A binder for the DUF2577 family protein from Eubacteriales faces a mixed chemical problem. The site is built around an exposed strand, where hydrophobic side chains lie among acidic and basic ones. A nanobody must cover the nonpolar surface while accommodating the nearby charges.

The target sequence is: MNFLDIIKSSILHTISSIKFVETYIGEVIEEEFLKIKLDEKLFITEDEIIKTSSFNEPIKKGTKLFMIRESGGQRFFIIDTIVDN

The starting nanobody, the first lead, is: QVQLQESGGGLVQAGGSLRLSCAASERISSRAAMGWFRQGPGKEREFAAAIILLIDLTYYADSVKGRFTISRDNDKNTVYLQMNSLKPDDTAVYYCAAAEEIDLSEVGEPESYDYWGQGTQVTVSS

Structure prediction before any mutation:
């Protein structure tokens, strides 16, 4: 194994240990028991959602939400609403 | 209409491994989720594992966590279930299923899935 192969292997191991953040824009489709559409085919509910303590506004049907998820994670963090005309 | 065909079942000794395959007649990337359910003798069909194809997120029943791994190969339109450290209690018919749309809170519910394969028998001897 040459020096370049050792370096490549170390880089790959380091990258695999890094957690990436993925971003999403979701649309609220139900308000009281919050349900969010991430795609035409993919939905999440309150069980998958984390709100920050500063996110106190009532969430209305049709509201667009900027959300993030750690790669491989099952929980989505709401960062803010998106005003979309 | 999606057709699903399981393969890779068989007889294995306890502690052994098997890899199940589920080939789909259409692109798996067009589905919201694909999963594996199993039905043991005299039991109801139960959830084993699922993958949410759009966001590459996996789910496992507690009884198989750490032993089973679900994965996919979009080029082959195939989903796999790697089954390690098999126990006699894992003996069942394993069914592949696909969902056109999915609610992440209901990934483990058979009613969430629209298409089913015919099943493949896995038998784990003691």
């Amino acid at each position: 194994m040459n020096f370049l192969d050792i370096i490549k292997s170390s880089i790959l191991h380091t990258i695999s240990s890094i957690k990436f953040v993925e971003t999403y824009i979701g649309e609220v489709i139900e308000e009281e028991f919050l349900k969010i559409k991430l795609d035409e085919k993919l939905f999440i509910t309150e069980d998958e959602i984390i709100k920050t303590s500063s996110f106190n506004e009532p969430i209305k049907k049709g509201t667009k939400l900027f959300m993030i998820r750690e790669s491989g994670g099952q929980r989505f963090f709401i960062i803010d609403t998106i005003v979309d005309n | 209409q999606v057709q699903l065909q399981e393969s890779g079942g068989g007889l294995v000794q306890a502690g052994g491994s098997l890899r199940l395959s589920c080939a789909a007649s259409e692109r798996i990337s067009s589905r919201a989720a694909m999963g594996w359910f199993r039905q043991g003798p005299g039991k109801e069909r139960e959830f084993a594992a699922a993958i949410i194809l759009l966001i590459d997120l996996t789910y496992y029943a507690d009884s198989v966590k750490g032993r089973f791994t679900i994965s996919r190969d979009n080029d082959k339109n195939t989903v796999y279930l790697q089954m390690n450290s098999l126990k006699p209690d894992d003996t069942a018919v394993y069914y592949c299923a696909a969902a056109e749309e999915i609610d992440l809170s209901e990934v483990g519910e058979p009613e969430s899935y629209d298409y089913w394969g015919q099943g493949t028998q896995v038998t784990v001897s003691s």

Numbering is sequential along each chain rather than by an antibody scheme. Edited residues belong to the binder, and the partners they touch belong to the target. All structures and binding effects here are computed estimates that only experiments could confirm.

## Design 1: CDR2 and position 105

The edits are Ile55 to Arg, Thr58 to Ser, Tyr59 to Phe and Ser105 to Ala. Ile55 rests against the target's Tyr24, Leu42 and Arg69, residues 58 and 59 meet Gln74, and Ser105 grazes Thr45, Asp47 and Glu48.

Computed binding goes down sharply, and no reliable pose emerges. Arginine on a largely nonpolar patch beside Arg69 is a plausible cause, though not an isolated one.

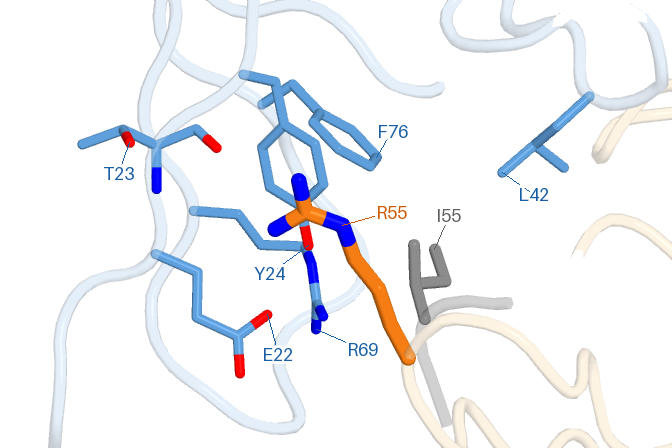
Ile55 to Arg is overlaid on the earlier pose near Tyr24, Leu42 and Arg69, with the old side chain gray, the new one orange and target residues blue. Only one of the repeated predictions is pictured each time, with dashes for its possible hydrogen bonds; a bond that most other predictions lack is treated as absent in the text.

## Design 2: position 103

The single edit is Asp103 to Thr, in CDR3. The aspartate lies on the target's Phe43 and forms a salt bridge with Lys35, but sits near the like-charged Glu48.

The predicted effect is strongly positive, and this becomes the current lead. Threonine keeps the Phe43 contact, while the binder's Ser105 gains a hydrogen bond to Thr45 and packing against Asp47. Relieving repulsion and settling the loop apparently outweigh the lost salt bridge.

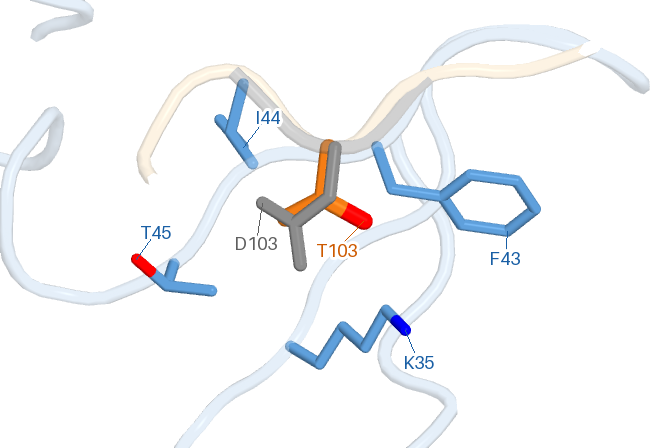
Asp103 to Thr is shown with the target's Lys35, Phe43 and Thr45.

## Design 3: positions 30, 54, 55 and 104

This design changes Ser30 to Trp, Leu54 to Ala, Ile55 to Pro and Leu104 to Tyr. Ser30 has a backbone hydrogen bond to the target's Lys41, Leu54 touches Asp39, and Ile55 covers the Tyr24 patch. Leu104 nestles among Leu42, Ile44, Glu48 and Phe76.

It underperforms badly in silico, with no dependable placement. Tyrosine may overfill the leucine's niche, or proline may distort CDR2.

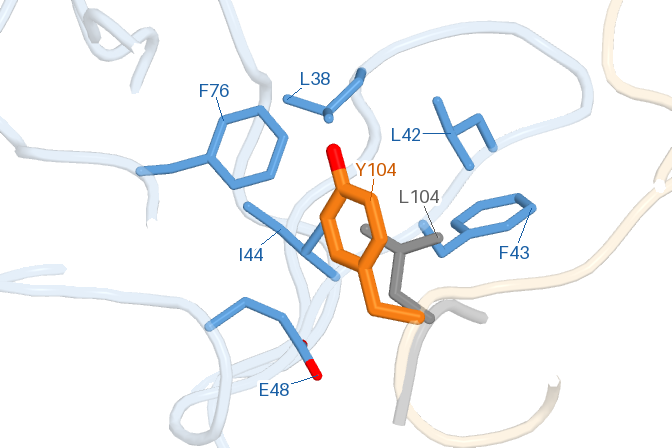
Leu104 to Tyr is overlaid on the earlier pose among the target's Leu42, Ile44 and Phe76.

## Design 4: positions 55, 57, 59 and 105

Here the edits are Ile55 to Tyr, Leu57 to Tyr, Tyr59 to Gln and Ser105 to His. Beside Ile55's patch, Leu57 touches the target's Gly72 and Gln74, and Tyr59 touches Gln74. Ser105 hydrogen-bonds to Thr45 and Glu48.

The modelled interaction gets weaker. Tyr57 and His105 retain most of these contacts, but Tyr55 trades Tyr24 for Phe76 and Gln59 only brushes Gln74. The binder's Leu104 loses Leu42 and Phe76, suggesting that added bulk crowds it.

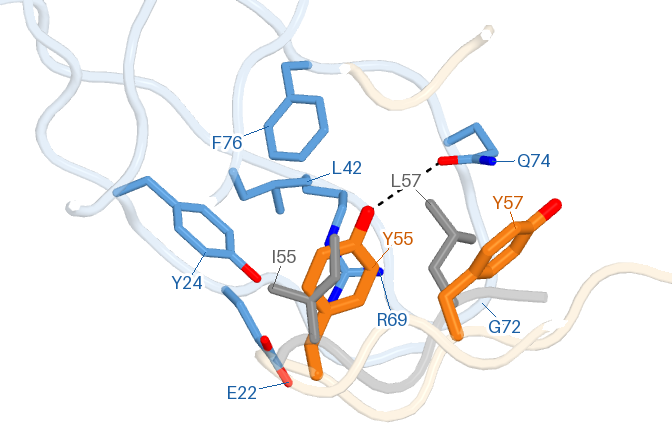
Ile55 to Tyr and Leu57 to Tyr appear with the target's Tyr24, Arg69, Gln74 and Phe76.

## Design 5: aromatic side chains

Ser30 to Tyr, Ile52 to Phe, Leu54 to Tyr and Thr103 to Phe replace residues touching the target's Lys41, Leu42, Asp39 and Phe43, respectively.

The design is far inferior by the score, and its binding mode is unresolved. The rings may collectively need more room than the site offers.

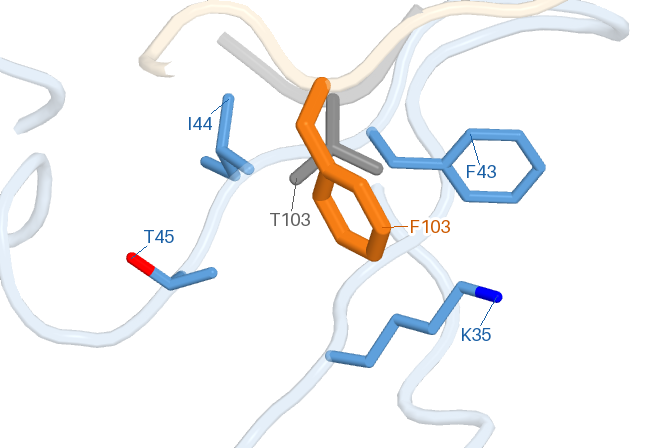
Thr103 to Phe is shown beside the target's Lys35, Phe43 and Thr45.

## Design 6: position 32

Ala32 to Gly removes a methyl group from a CDR1 residue that lies against the target's Lys41.

Computed binding falls steeply, and the complex cannot be placed with confidence. This lone edit suggests that the methyl supports the lysine contact, or that glycine leaves the loop too flexible.

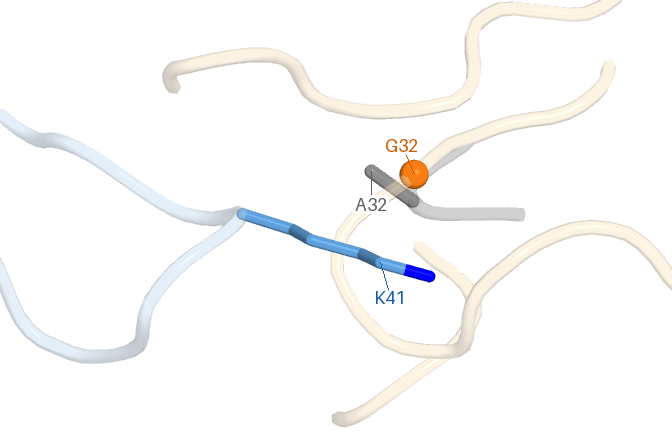
Ala32 to Gly is overlaid on the earlier pose next to the target's Lys41.

## Design 7: positions 54, 59, 102 and 104

The edits are Leu54 to Gly, Tyr59 to Ile, Ile102 to Tyr and Leu104 to Ile. The first two positions touch the target's Asp39 and Gln74. Ile102 pairs backbone to backbone with Lys41 and Phe43, as Leu104 does with Phe43 from its niche.

The predicted effect is strongly negative. The pairing survives, Tyr102 reaches Leu42, and the binder's Arg31 gains a salt bridge to Asp39. However, Gly54 loses contact, Ile59 scarcely meets Gln74, and the binder's Ser30 and Ala32 release Lys41. Strand pairing alone seems insufficient.

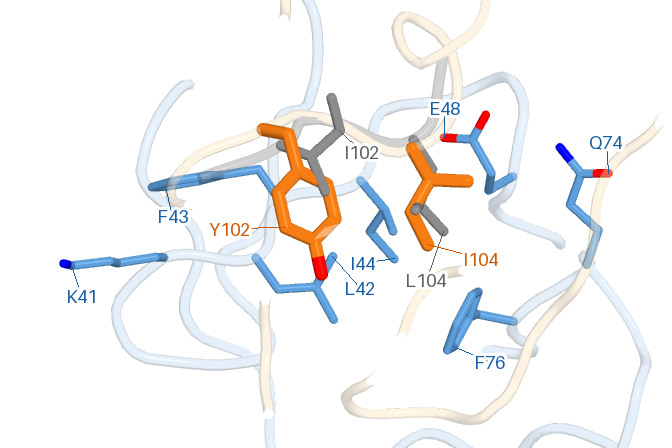
Leu104 to Ile and Ile102 to Tyr are shown along the target's Lys41, Leu42, Phe43 and Ile44.

## Design 8: leucine at 103

Thr103 to Leu enlarges a side chain that touches only the target's Phe43.

It underperforms the current lead in silico. Leucine spreads across Lys35, Phe43, Ile44 and Thr45, but the binder's Ser105 loses its hydrogen bond to Thr45. Extra packing here probably disturbs the neighbouring polar contact.

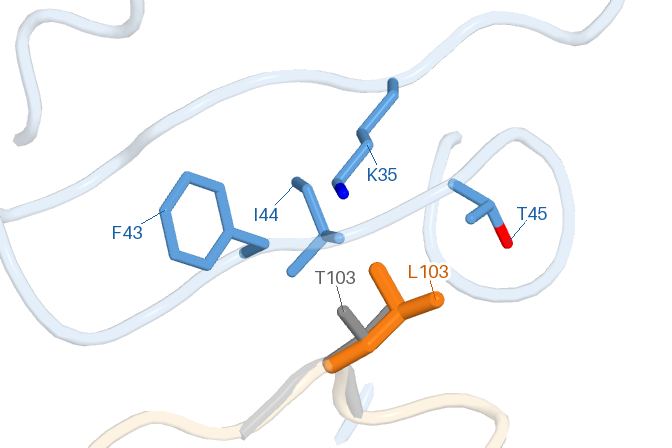
Thr103 to Leu is shown with the target's Lys35, Phe43, Ile44 and Thr45.

## Design 9: CDR1 and CDR3 charges

This design combines Ser30 to Asp, Arg31 to Leu, Glu100 to Asp and Glu101 to Gln. Ser30 has its backbone bond to the target's Lys41, while Arg31 has no stable partner. Glu100 grazes Lys41, and Glu101 lies on Lys41 and Phe43.

The modelled interaction gets stronger, making this the current lead. Existing contacts persist, Leu31 brushes Lys41, and the binder's Ser29 adds a backbone hydrogen bond to it. A more negative CDR1 may suit the lysine, although no edit can take sole credit.

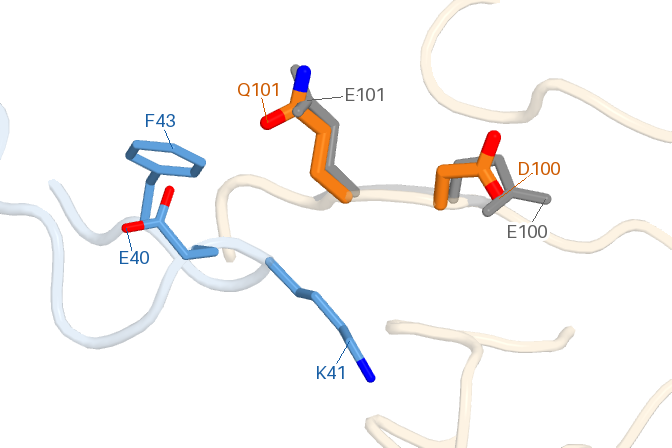
Glu101 to Gln and Glu100 to Asp appear near the target's Glu40, Lys41 and Phe43.

## Design 10: positions 30, 100, 103 and 110

Asp30 to Ser and Asp100 to Glu, both beside the target's Lys41, accompany Thr103 to Glu, on Phe43, and Pro110 to Leu, which starts without a steady contact.

Computed binding goes down. Glu103 forms a salt bridge with Lys35 and Leu110 stays clear, but the binder loses the hydrogen bonds from Ser29 to Lys41 and Ser105 to Thr45. Again, an acid at 103 seems a poor bargain.

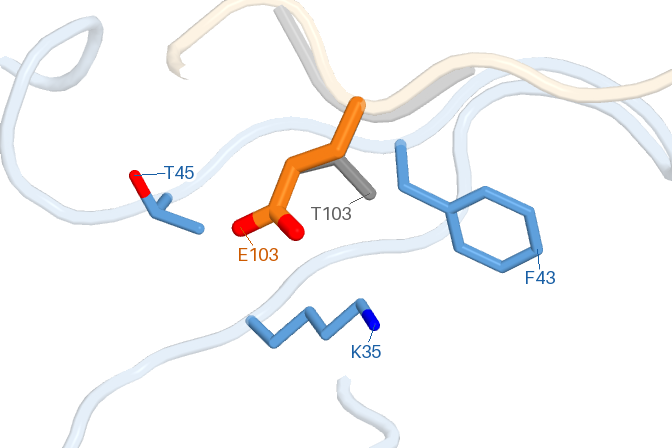
Thr103 to Glu is shown with the target's Lys35, Phe43 and Thr45.

## Design 11: position 55

Ile55 to Leu alters a residue that covers the target's Tyr24, Leu42 and Arg69, with a backbone hydrogen bond to the last.

The predicted effect is neutral, so the lead stands. Leucine keeps the packing without that bond, while the binder's Gln101 gains one to the Glu40 backbone. Aliphatic character apparently matters more here than branching.

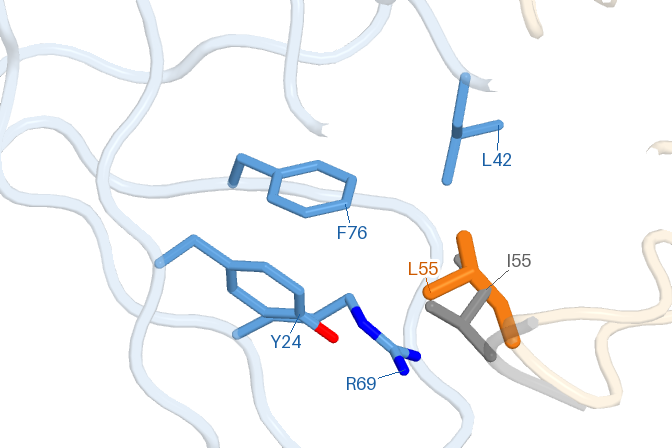
Ile55 to Leu is shown against the target's Tyr24, Leu42 and Arg69.

## Design 12: lysine at 57

Leu57 to Lys introduces positive charge where leucine leans on the target's Gln74.

The result is inferior by the score. Lysine only skims Arg69 and the loop from Gly72 to Gln74, while the binder's Tyr59 loses Gln74 and Ser105 loses Asp47. Poorer packing, perhaps with repulsion from Arg69, is the likely reason.

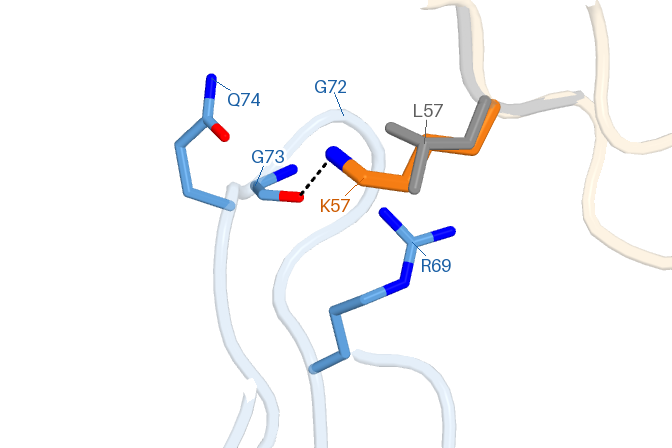
Leu57 to Lys appears beside the target's Arg69, Gly72 and Gln74.

## Design 13: positions 57, 101, 104 and 105

The edits are Leu57 to Ser, Gln101 to Trp, Leu104 to Asn and Ser105 to Phe. The old residues meet the target's Gln74, the Lys41–Phe43 pair, the hydrophobic niche and Thr45, respectively.

The modelled interaction gets much weaker, leaving no credible pose. Polar asparagine in a nonpolar niche is one of several suspects.

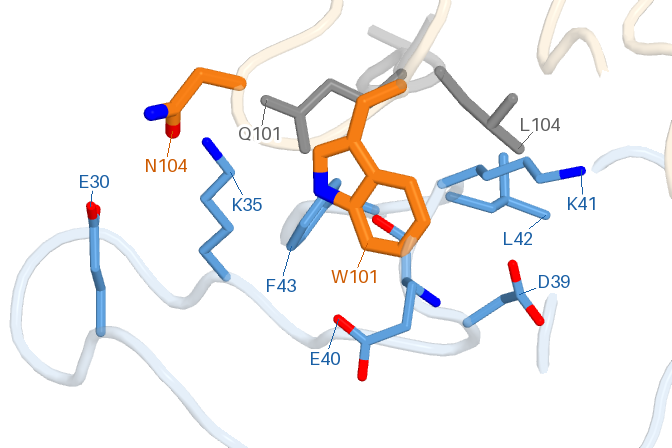
Leu104 to Asn and Gln101 to Trp are overlaid on the earlier pose near the target's Lys41, Leu42 and Phe43.

## Design 14: positions 30, 100, 101 and 103

Asp30 to Ser, Asp100 to Glu and Gln101 to Glu restore starting residues around the target's Lys41, while Thr103 to Val removes a hydroxyl beside Phe43.

This design underperforms in silico. The edited positions keep their partners, but the binder's Ser29 and Ile55 lose backbone bonds to Lys41 and Arg69. The Ser29 bond also vanishes in Design 10, hinting that Asp30 or Asp100 supports it.

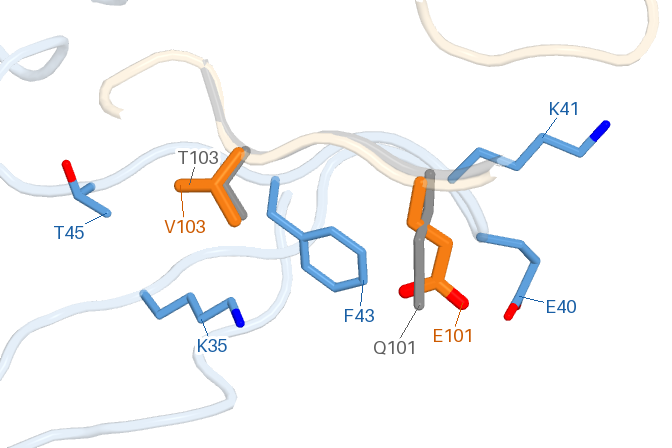
Gln101 to Glu and Thr103 to Val are shown with the target's Lys35, Lys41 and Phe43.

## Design 15: position 108

Gly108 to Tyr adds a ring at a CDR3 position with no lasting target contact.

Computed binding is essentially unchanged, and the edit is not kept. Tyrosine also finds no partner, which probably explains the tolerance.

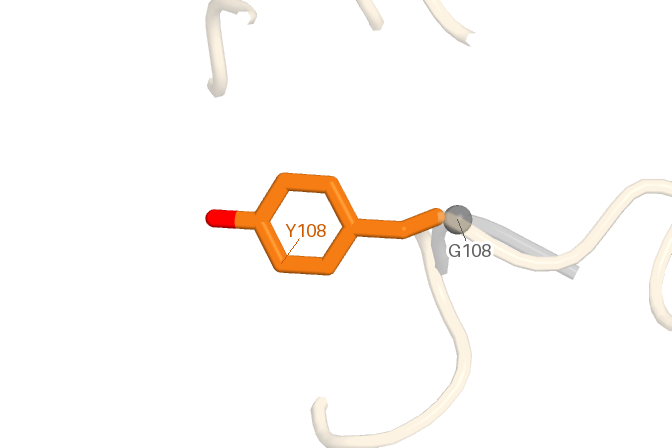
Gly108 to Tyr is shown with no target residue close enough to draw.

## Design 16: glutamate at 57

Leu57 to Glu puts negative charge at the contact with the target's Gln74.

The predicted effect is negative. Glutamate forms a salt bridge with Arg69 and a hydrogen bond to the Gly72 backbone, but leaves Gln74, and the binder's Ile55 loses Arg69. Since both charges fare worse, leucine's nonpolar packing appears more valuable.

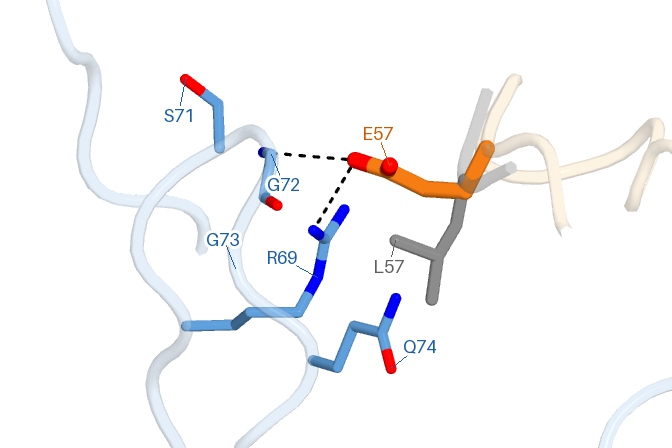
Leu57 to Glu appears with the target's Arg69, Gly72 and Gln74.

## Design 17: positions 31, 52, 57 and 104

This design makes Leu31 to Trp, Ile52 to Thr, Leu57 to Ile and Leu104 to Tyr. Leu31 and Ile52 lightly touch the target's Lys41 and Leu42, Leu57 meets Gln74, and Leu104 fills its niche.

Computed binding drops heavily, with no trustworthy pose. Tyr104 is shared with Design 3, which suggests overcrowding without proving it.

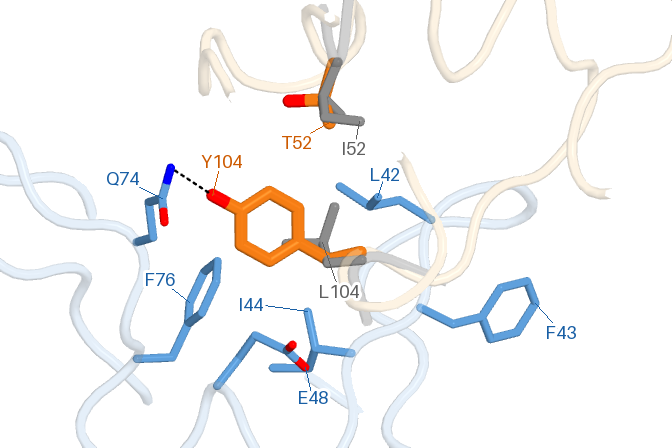
Leu104 to Tyr and Ile52 to Thr are shown near the target's Leu42, Ile44 and Phe76.

## Design 18: positions 30, 101, 103 and 105

Asp30 to Ser, Gln101 to Ser, Thr103 to Pro and Ser105 to Gly alter residues lining the target's strand from Lys41 to Thr45.

The design is far inferior by the score, and its placement is uncertain. Proline may bend the paired segment, while glycine removes the hydroxyl available to Thr45.

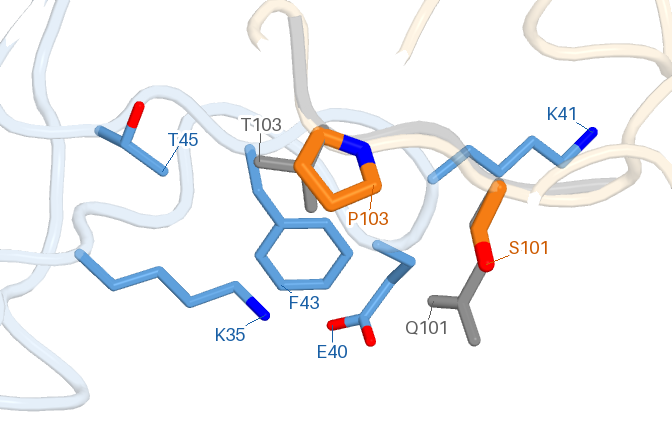
Gln101 to Ser and Thr103 to Pro appear with the target's Lys41, Phe43 and Thr45.

## What the predictions favor

Design 9 is the overall best, carrying Ser30 to Asp, Arg31 to Leu, Glu100 to Asp, Glu101 to Gln and Asp103 to Thr. It far outperforms the start in silico, with moderate confidence in the interface.

Its sequence is: QVQLQESGGGLVQAGGSLRLSCAASERISDLAAMGWFRQGPGKEREFAAAIILLIDLTYYADSVKGRFTISRDNDKNTVYLQMNSLKPDDTAVYYCAAADQITLSEVGEPESYDYWGQGTQVTVSS

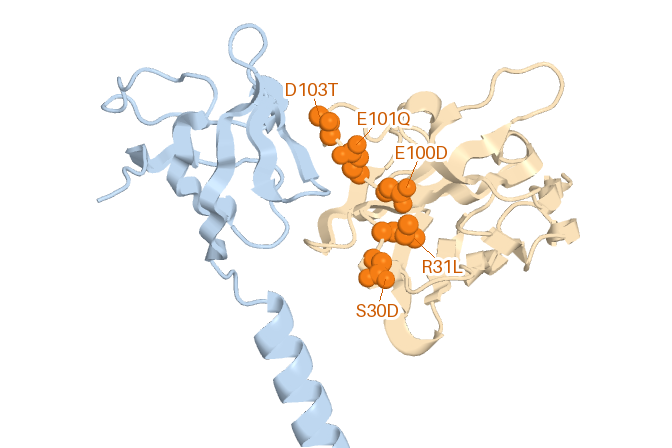
The final complex shows the target in pale blue, the binder in pale orange and the changed side chains as orange spheres.

The predictions favor a binder whose Ile102 and Leu104 pair with the target's strand at Lys41 and Phe43, with leucine filling the niche by Leu42, Ile44 and Phe76. Position 103 does best with small, neutral threonine, and Ser105 supplies a hydrogen bond to Thr45. Around the target's Lys41, the models favor keeping Ala32 and adopting Asp30, Leu31, Asp100 and Gln101 as a group. CDR2 contributes nonpolar packing, with isoleucine or leucine at 55 and leucine at 57, flanked by Leu54 and Tyr59.

The predictions argue against glycine at 32, either charge at 57, and acidic or larger side chains at 103. Less certainly, they disfavor aromatic bulk at 55 and 104. On this target, a salt bridge or extra packing is a poor trade when it costs neighbouring contacts.